# Antibody Fv substitutions against an Aquisalinus DUF952 protein

The target was a DUF952 domain-containing protein from Aquisalinus.

Target sequence: MEPTIIYRLLTEEDWSAARADALVPRRAIDEADGYFHLSAENQLIETANLHFDGTDTLFALGFDAAALEADLKWEMAPKRGQEFPHFYGDALRVKHADRLLRLDRRPGGSFAVTGMDSL

Starting Fv, numbered sequentially along each chain: VH: EVQLVQSGAEVKKPGSSVKVSCKASGGSLKYYKVSWVRQAPGQGLEWMGGYKFQARIANYAQKFQGRVTITADESTSTAYMELSSLRSEDTAVYYCAREEKPDDDGPYSNTRYLEYWGQGTLVTVSS VL: DIQMTQSPSSLSASVGDRVTITCRASQSIETFLNWYQQKPGKAPKLLIYDASSLQSGVPSRFSGSGSGTDFTLTISSLQPEDFATYYCQQQYSAITTFGQGTKLEIK

This is the structural model for those sequences.
């Protein structure tokens, strides 16, 4: 069985902070909702395009969904018509990440995955 | 349009508990958080806690931690707030309100506010 | 929990006046602040969300500004229907909080 990998989108600044602290930083929306917002692989590009207009490079830190299972809930976002993975745990730790994707904005304005590093 | 209808006024003795209901009609609570907010006579609004229907998770203001329990029955679109160990200062109007997220398009919209409120439930705690 | 402090607690003003109400958060809440109006015997009504965005149906004489810890609600020309109590609310945290309120009375 292939593991299901779920991702946290990070700006360059977020990724730099996460490496330094060994903890994924919370965003304002995570504080307001009380969980870390994550994305399935097939949700990454649309989410990046909708919410990350101000940058041309992103990273996606990937986690095995099974490793997060105790605190993971899939919840509907009605406007998107999709369930998204939400992690209700206290901390999202860099040492538990499986991989890191690099995303770059192409001419024409859409992000694409341009690299991957195993972690 | 959603309407939140709360249970009726109650008179309680100190030391007892009260449970107030909040039922949605004309809409659903399934994808929403319901908040409980109280207002003592002549006083300001005080958020007590909230319940996320989909996640089935409650959060509570520190002041009420240990005395308030917020639950729900998803099949009837009803939220409940129970406040225990009542004191005279718990005399207040208790409101439920549905938290709206009008731009909720996934993980990164942070706009939210309380738009639909119940009519309020007066709870009087008298010796 | 994040504490929200409003100033003033009450004020008296005349129709046509410019009124300013402030709200201070105990920590940065970025722009995640709402303003509500409440009249006696009624549930609160949303005026401003995200610090400065006007809710549909709210008159343009209402405006909001601020970020971080300091926020302002302004009524540019007070009308008779604006006499009410005003509350700020932070929505930065899942544990949301209201300011203590500002009662605006007719002079």
């Amino acid at each position: 069985m292939e593991p299901t990998i779920i991702y946290r989108l990070l700006t360059e600044e977020d990724w730099s902070a996460a490496r330094a602290d060994a903890l994924v930083p919370r965003r304002a929306i995570d504080e307001a909702d009380g969980y870390f917002h994550l994305s399935a692989e097939n949700q990454l590009i649309e989410t990046a395009n909708l919410h990350f207009d101000g940058t041309d490079t992103l990273f996606a830190l990937g986690f095995d969904a099974a490793a997060l299972e105790a605190d993971l809930k899939w919840e509907m976002a009605p406007k998107r018509g999709q369930e998204f993975p939400h992690f209700y745990g206290d901390a999202l730790r860099v040492k538990h990440a499986d991989r890191l994707l690099r995303l770059d904005r192409r001419p024409g304005g859409s992000f694409a995955v341009t690299g991957m590093d195993s972690l | 349009e959603v309407q939140l209808v709360q249970s009726g006024a109650e008179v309680k003795k100190p030391g007892s508990s009260v449970k107030v209901s909040c039922k949605a009609s004309g809409g659903s609570l399934k994808y929403y958080k319901v908040s409980w907010v109280r207002q003592a006579p002549g006083q300001g609004l005080e958020w007590m806690g909230g319940y996320k229907f989909q996640a089935r998770i409650a959060n509570y203001a520190q002041k009420f931690q240990g005395r308030v329990t917020i639950t729900a029955d998803e099949s009837t679109s009803t939220a409940y707030m129970e406040l225990s160990s009542l004191r005279s200062e718990d005399t207040a109007v208790y409101y439920c309100a549905r938290e709206e997220k009008p731009d909720d398009d996934g993980p990164y919209s942070n706009t939210r506010y309380l738009e639909y409120w119940g009519q309020g439930t007066l709870v009087t705690v008298s010796s | 929990d994040i504490q929200m402090t409003q100033s003033p607690s009450s004020l008296s003003a005349s129709v046509g006046d410019r009124v300013t109400i402030t709200c201070r958060a105990s920590q940065s809440i970025e722009t995640f602040l709402n303003w509500y109006q409440q009249k006696p015997g009624k549930a609160p009504k949303l005026l401003i969300y995200d610090a400065s965005s006007l809710q549909s149906g709210v008159p343009s004489r209402f405006s909001g500004s601020g970020s971080g810890t300091d926020f302002t609600l302004t009524i540019s020309s007070l009308q008779p229907e604006d006499f009410a109590t005003y509350y700020c609310q932070q929505q930065y945290s899942a544990i949301t909080t209201f300011g203590q309120g500002t009662k605006l009375e007719i002079k």

None of these binders was made or tested, so all structures and outcomes are predictions.

## VH D104→W and Y108→H

Once VH D104→W and Y108→H were in place, the binder was predicted to bind far more loosely than the starting design, which remained the baseline. D104 had only grazed target A77 through R80, while Y108 lay against target R27, T47, H51 and F52. The variant could not be placed reliably, so neither substitution could be singled out.

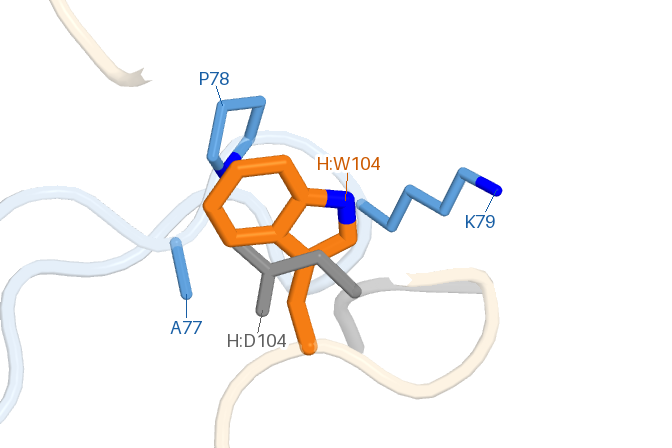
VH D104→W near target A77, P78 and K79, with the old side chain gray, the new one orange and target residues blue. These views use one predicted model apiece and draw its polar contacts as dashes; the text goes by what most predictions agree on, which may be fewer bonds.

## VH P107→S

In the VH P107→S variant, predicted recognition of the target was about equal to the baseline's. Proline had rested against target H37, T47 and F84, with a backbone hydrogen bond to H37. Serine instead touched and hydrogen-bonded to target H51, apparently an even trade. It was not kept.

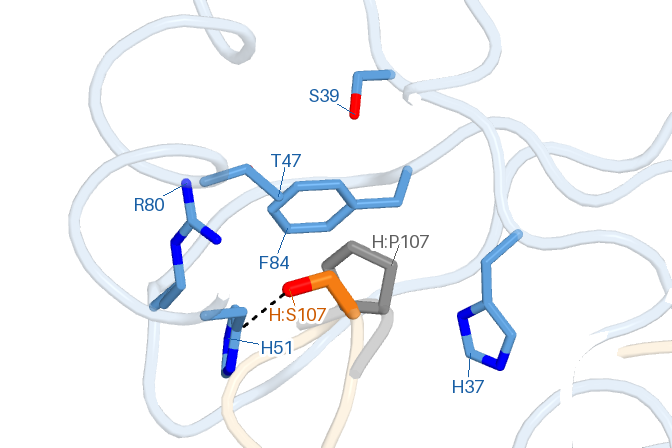
VH P107→S with target H37, S39, T47, H51, R80 and F84.

## VH E99→K and VL A94→V

The short version for VH E99→K with VL A94→V: better predicted binding, and a new baseline. Neither residue at VH 99 touched the target steadily. VL V94 kept alanine's backbone hydrogen bond to target E31 but lost the one to A32.

Elsewhere, VH K52 exchanged a hydrogen bond to the target D33 backbone for a salt bridge with target E75. VH A55 met target Y88 and VH P102 met target P78, while VH K101 lost its salt bridge to target D33 and VH P107 left target T47. This rearrangement may explain the gain, but neither substitution was tried alone.

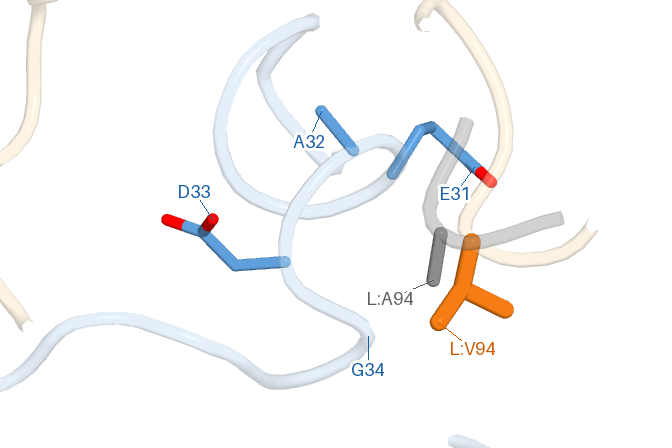
VL A94→V beside target E31, A32, D33 and G34.

## VL Q91→V and Y92→N

One would expect the VL Q91→V and Y92→N variant to bind more weakly than the baseline, and it was dropped. VL 91 only brushed target A32 either way. Y92 had leaned on target A28 and shared a backbone hydrogen bond with A32, and the smaller asparagine kept neither hold on this helix.

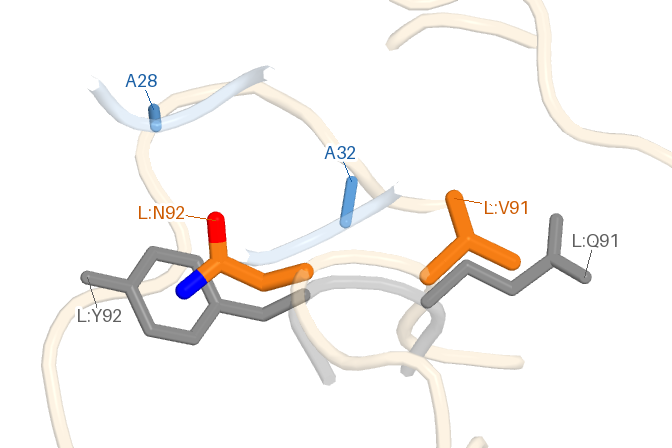
VL Q91→V and Y92→N near target A28 and A32.

## VH Y31→R and P107→N

Introduced into the baseline, VH Y31→R and P107→N produced a large predicted loss in binding. Y31 had covered target M76 and P78, and P107 now sat against target H51. Polar replacements may suit these ring contacts poorly, but there was no dependable model of the complex to check.

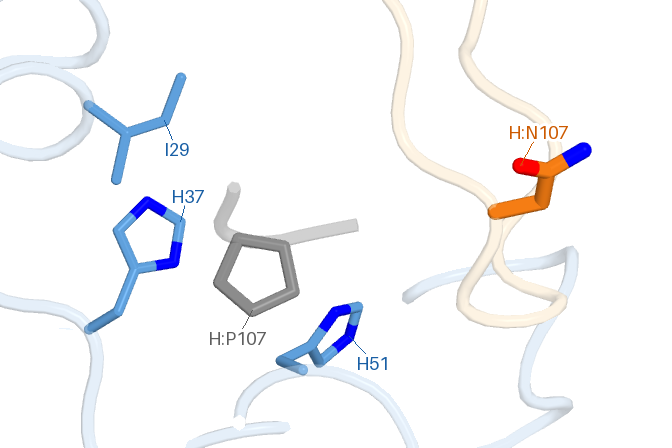
VH P107→N laid onto the earlier design's pose, near target I29, H37 and H51.

## VH P107→S on the updated baseline

Once VH P107→S was made on this baseline, the binder was predicted to bind more loosely. Serine only skimmed target I29 and H51. VH D105 and G106 gained hydrogen bonds to target H37 and H51 respectively, while VH D103 swapped one like-charged neighbor, target E75, for another, D33. A previously neutral substitution was now costly, perhaps because the loop sat differently.

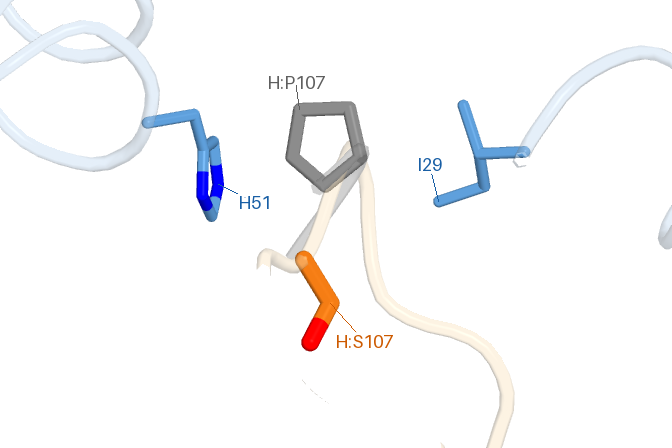
VH P107→S near target I29 and H51, with the old binder laid onto the new pose.

## VL Q91→V and V94→A

In the VL Q91→V and V94→A variant, predicted recognition was far poorer than in the baseline. Q91 had hardly reached target A32, and V94 had bonded to target E31 through its backbone. These contacts did not explain so large a loss, and the variant's placement was uncertain.

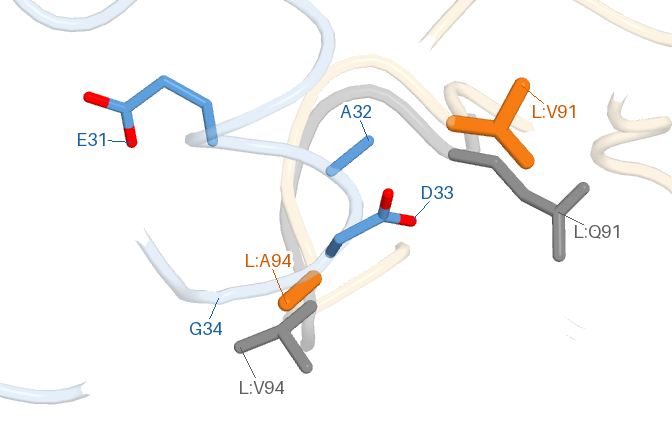
VL Q91→V and V94→A with target E31, A32, D33 and G34.

## VH N110→G

The short version for VH N110→G: much worse predicted binding. Neither residue contacted the target steadily, and a new hydrogen bond from VH D105 to target H37 did not rescue the variant. The contacts left the loss unexplained, though glycine may have made CDR-H3 too flexible.

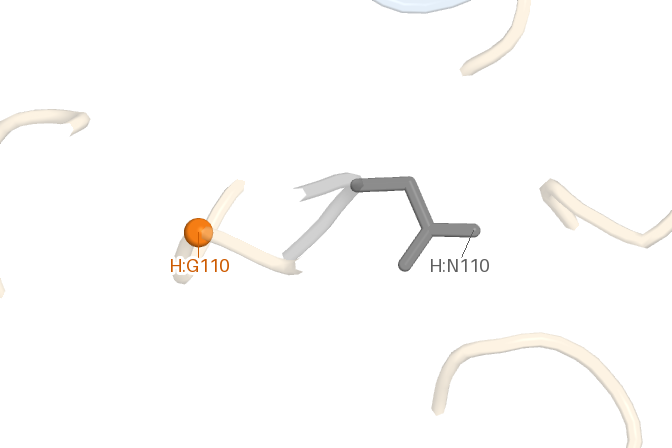
VH N110→G, with the old binder laid onto the new pose and no target residue close enough to draw.

## VH G106→Y and P107→S

The VH G106→Y and P107→S variant was expected to bind more weakly than the baseline. Where glycine had grazed target H51, tyrosine lay against H37, T47 and H51, with hydrogen bonds to both histidines. Serine again loosened proline's contact with target H51. The added contacts seemingly could not compensate for replacing a glycine-proline pair, a common turn-forming motif.

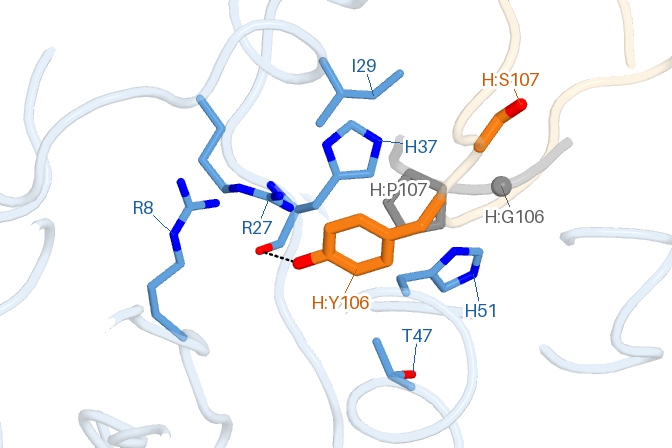
VH G106→Y and P107→S among target residues including I29, H37, T47 and H51.

## VH P107→E and VL V94→A

Introduced together, VH P107→E and VL V94→A produced a large loss in computed binding. Glutamate lay against target K79 instead of H51, suggesting a displaced loop, while VL A94 retained the backbone bond to target E31. Both trials restoring this alanine fared badly, but each carried a second substitution.

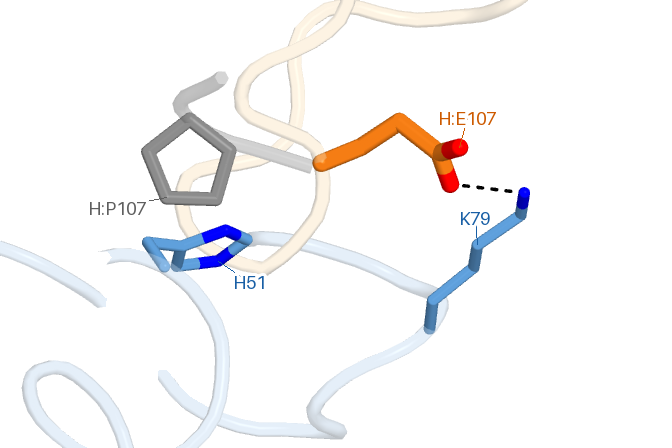
VH P107→E with target H51 and K79, the old binder laid onto the new pose.

## VH P107→I and Y108→D

With VH P107→I and Y108→D in place, the binder was predicted to bind far more loosely. Both original rings had rested on target H51. The variant had no trustworthy placement, but losing proline's rigidity and trading an aromatic face for a charge could both have hurt.

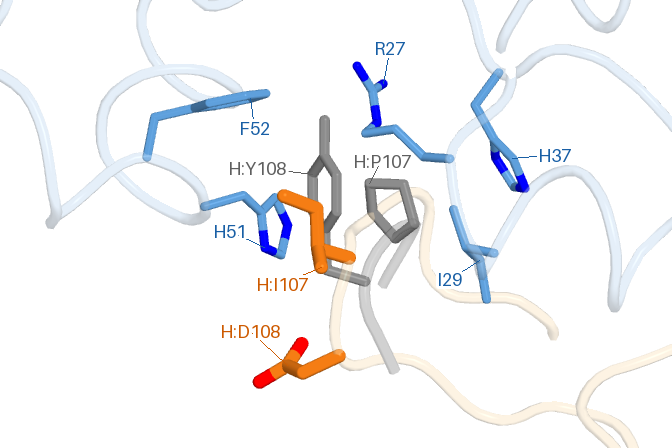
VH P107→I and Y108→D with target R27, I29, H37, H51 and F52.

## VL Y92→N

In the VL Y92→N variant, modelled recognition was poorer than in the baseline. The contact with target A28 and the backbone bond to A32 disappeared again, and VL V94 also lost its bond to target E31. Asparagine alone was therefore enough for a loss, probably because it was too short to lie along the helix.

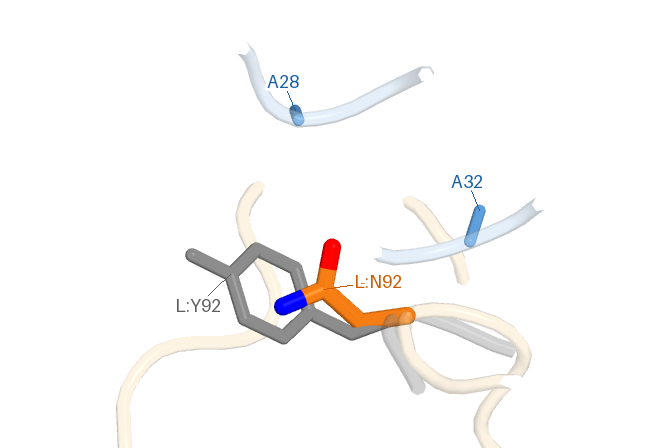
VL Y92→N beside target A28 and A32.

## VH T111→G

The short version for VH T111→G: predicted binding was much worse. Neither residue had a lasting target contact, but VH P102 came away from target P78. As at VH 110, glycine may have loosened the loop's shape.

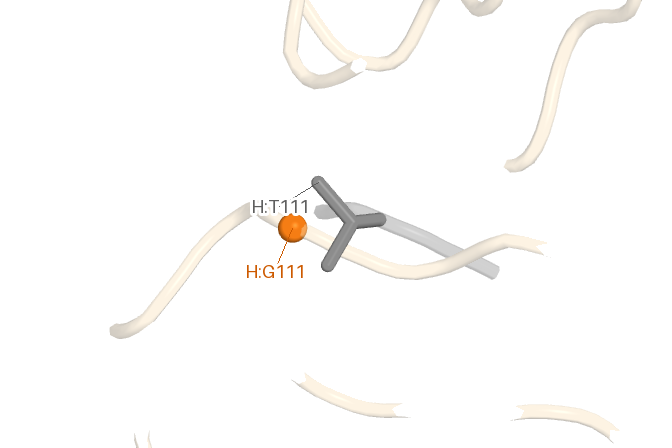
VH T111→G, with no target residue near enough to draw.

## VH P107→Y

One would expect the VH P107→Y variant to bind far more weakly than the baseline. Tyrosine touched target H37, T47 and F52 in addition to proline's partner H51, while VH P102 lost target P78. Proline's constraint on the backbone may have mattered more than a wider contact.

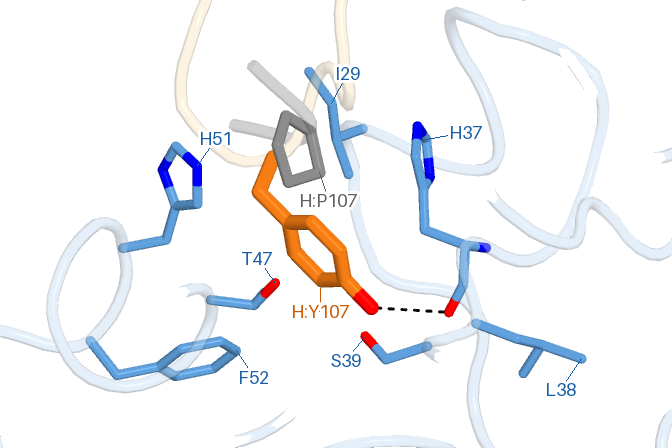
VH P107→Y among target residues including H37, T47, H51 and F52.

## VL Y92→R

Introduced into the baseline, VL Y92→R produced a predicted gain in binding and was carried forward. Arginine preserved the contact with target A28 and the backbone bond to A32, and also lay against target E31 and formed a salt bridge with it. Unlike asparagine, it apparently had the length to replace tyrosine, plus a charge suited to this acidic helix. VL V94 also gained contact with target D33, while VH A55 lost its backbone bond to target E75.

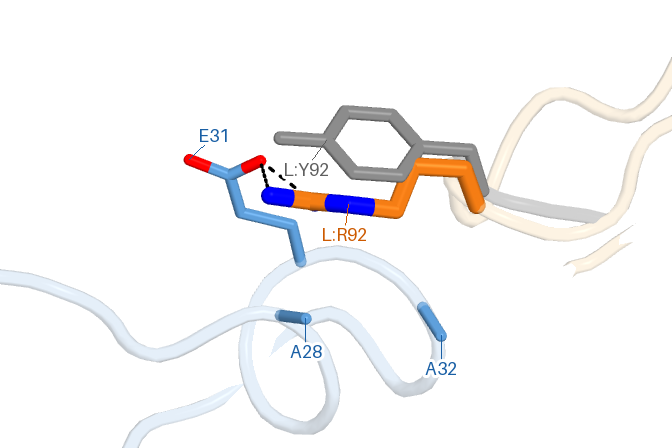
VL Y92→R with target A28, E31 and A32.

## VH A55→W and VL R92→K

Once VH A55→W and VL R92→K were made, the binder was predicted to bind far more loosely than the new baseline. A55 had fitted against target K73 and Y88, where tryptophan may be too bulky, and lysine may not reproduce arginine's hold on target E31. No reliable complex emerged to separate these possibilities.

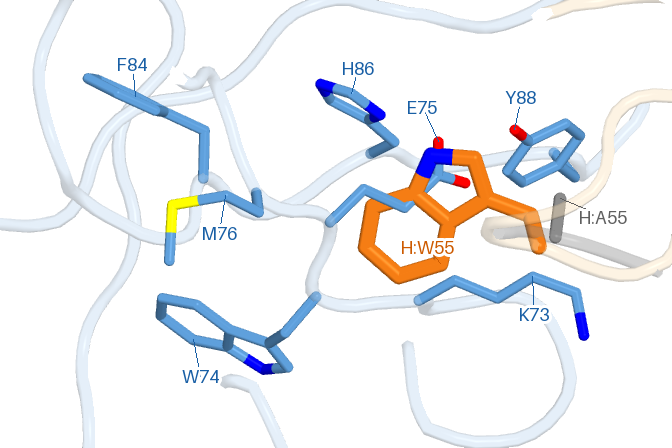
VH A55→W laid onto the earlier design's pose, near target residues including K73, E75 and Y88.

## VH K52→N and R112→S

In the VH K52→N and R112→S variant, predicted recognition was poorer, and the baseline stood. Asparagine replaced lysine's salt bridge to target E75 and contact with Y35 with hydrogen bonds to target E75 and Y88. Serine lost arginine's salt bridge to target D33 and its contacts with I29 and A32. The new hydrogen bonds apparently did not make up for these losses.

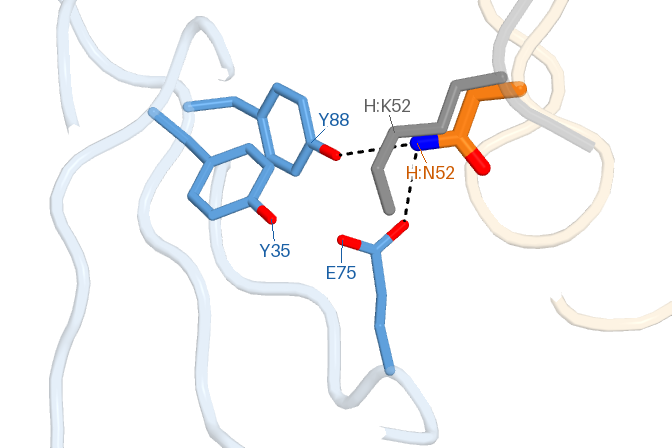
VH K52→N with target Y35, E75 and Y88.

## The design with VH E99→K, VL Y92→R and VL A94→V

The best design carried these three substitutions and was predicted to bind far better than the starting Fv.

Final sequence: VH: EVQLVQSGAEVKKPGSSVKVSCKASGGSLKYYKVSWVRQAPGQGLEWMGGYKFQARIANYAQKFQGRVTITADESTSTAYMELSSLRSEDTAVYYCARKEKPDDDGPYSNTRYLEYWGQGTLVTVSS VL: DIQMTQSPSSLSASVGDRVTITCRASQSIETFLNWYQQKPGKAPKLLIYDASSLQSGVPSRFSGSGSGTDFTLTISSLQPEDFATYYCQQQRSVITTFGQGTKLEIK

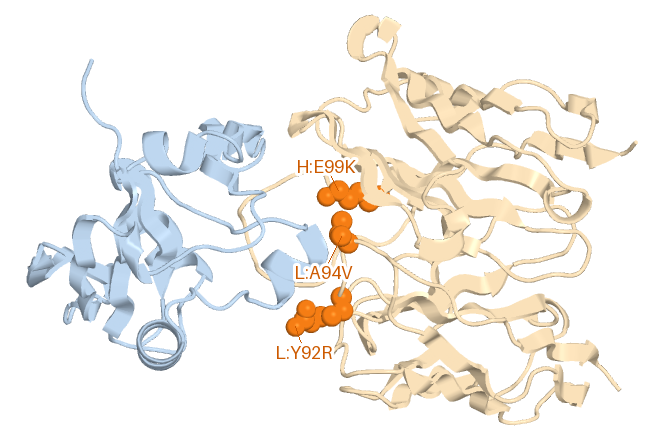
The whole final complex, with the target pale blue, the binder pale orange and side chains that differ from the start as orange spheres.

## What the target wants from a binder

The predictions favored long, positively charged side chains facing the target's acids: VL R92 at E31, VH R112 at D33 and VH K52 at E75. Only the first was isolated by a single substitution. VH K99 and VL V94 were favored as a pair.

The favored interface also used rings, with VH Y31 on target M76 and P78, VH Y108 on target H51 and VL F32 on target A28 and A32. Aliphatic VH A55 and I57 met target K73 and Y88, and VH Q54 hydrogen-bonded to the target M76 backbone.

The predictions argued against asparagine at VL 92, glycine at VH 110 or 111, and replacing VH P107. Preserving the shape of CDR-H3 appeared to matter more than adding contacts to it.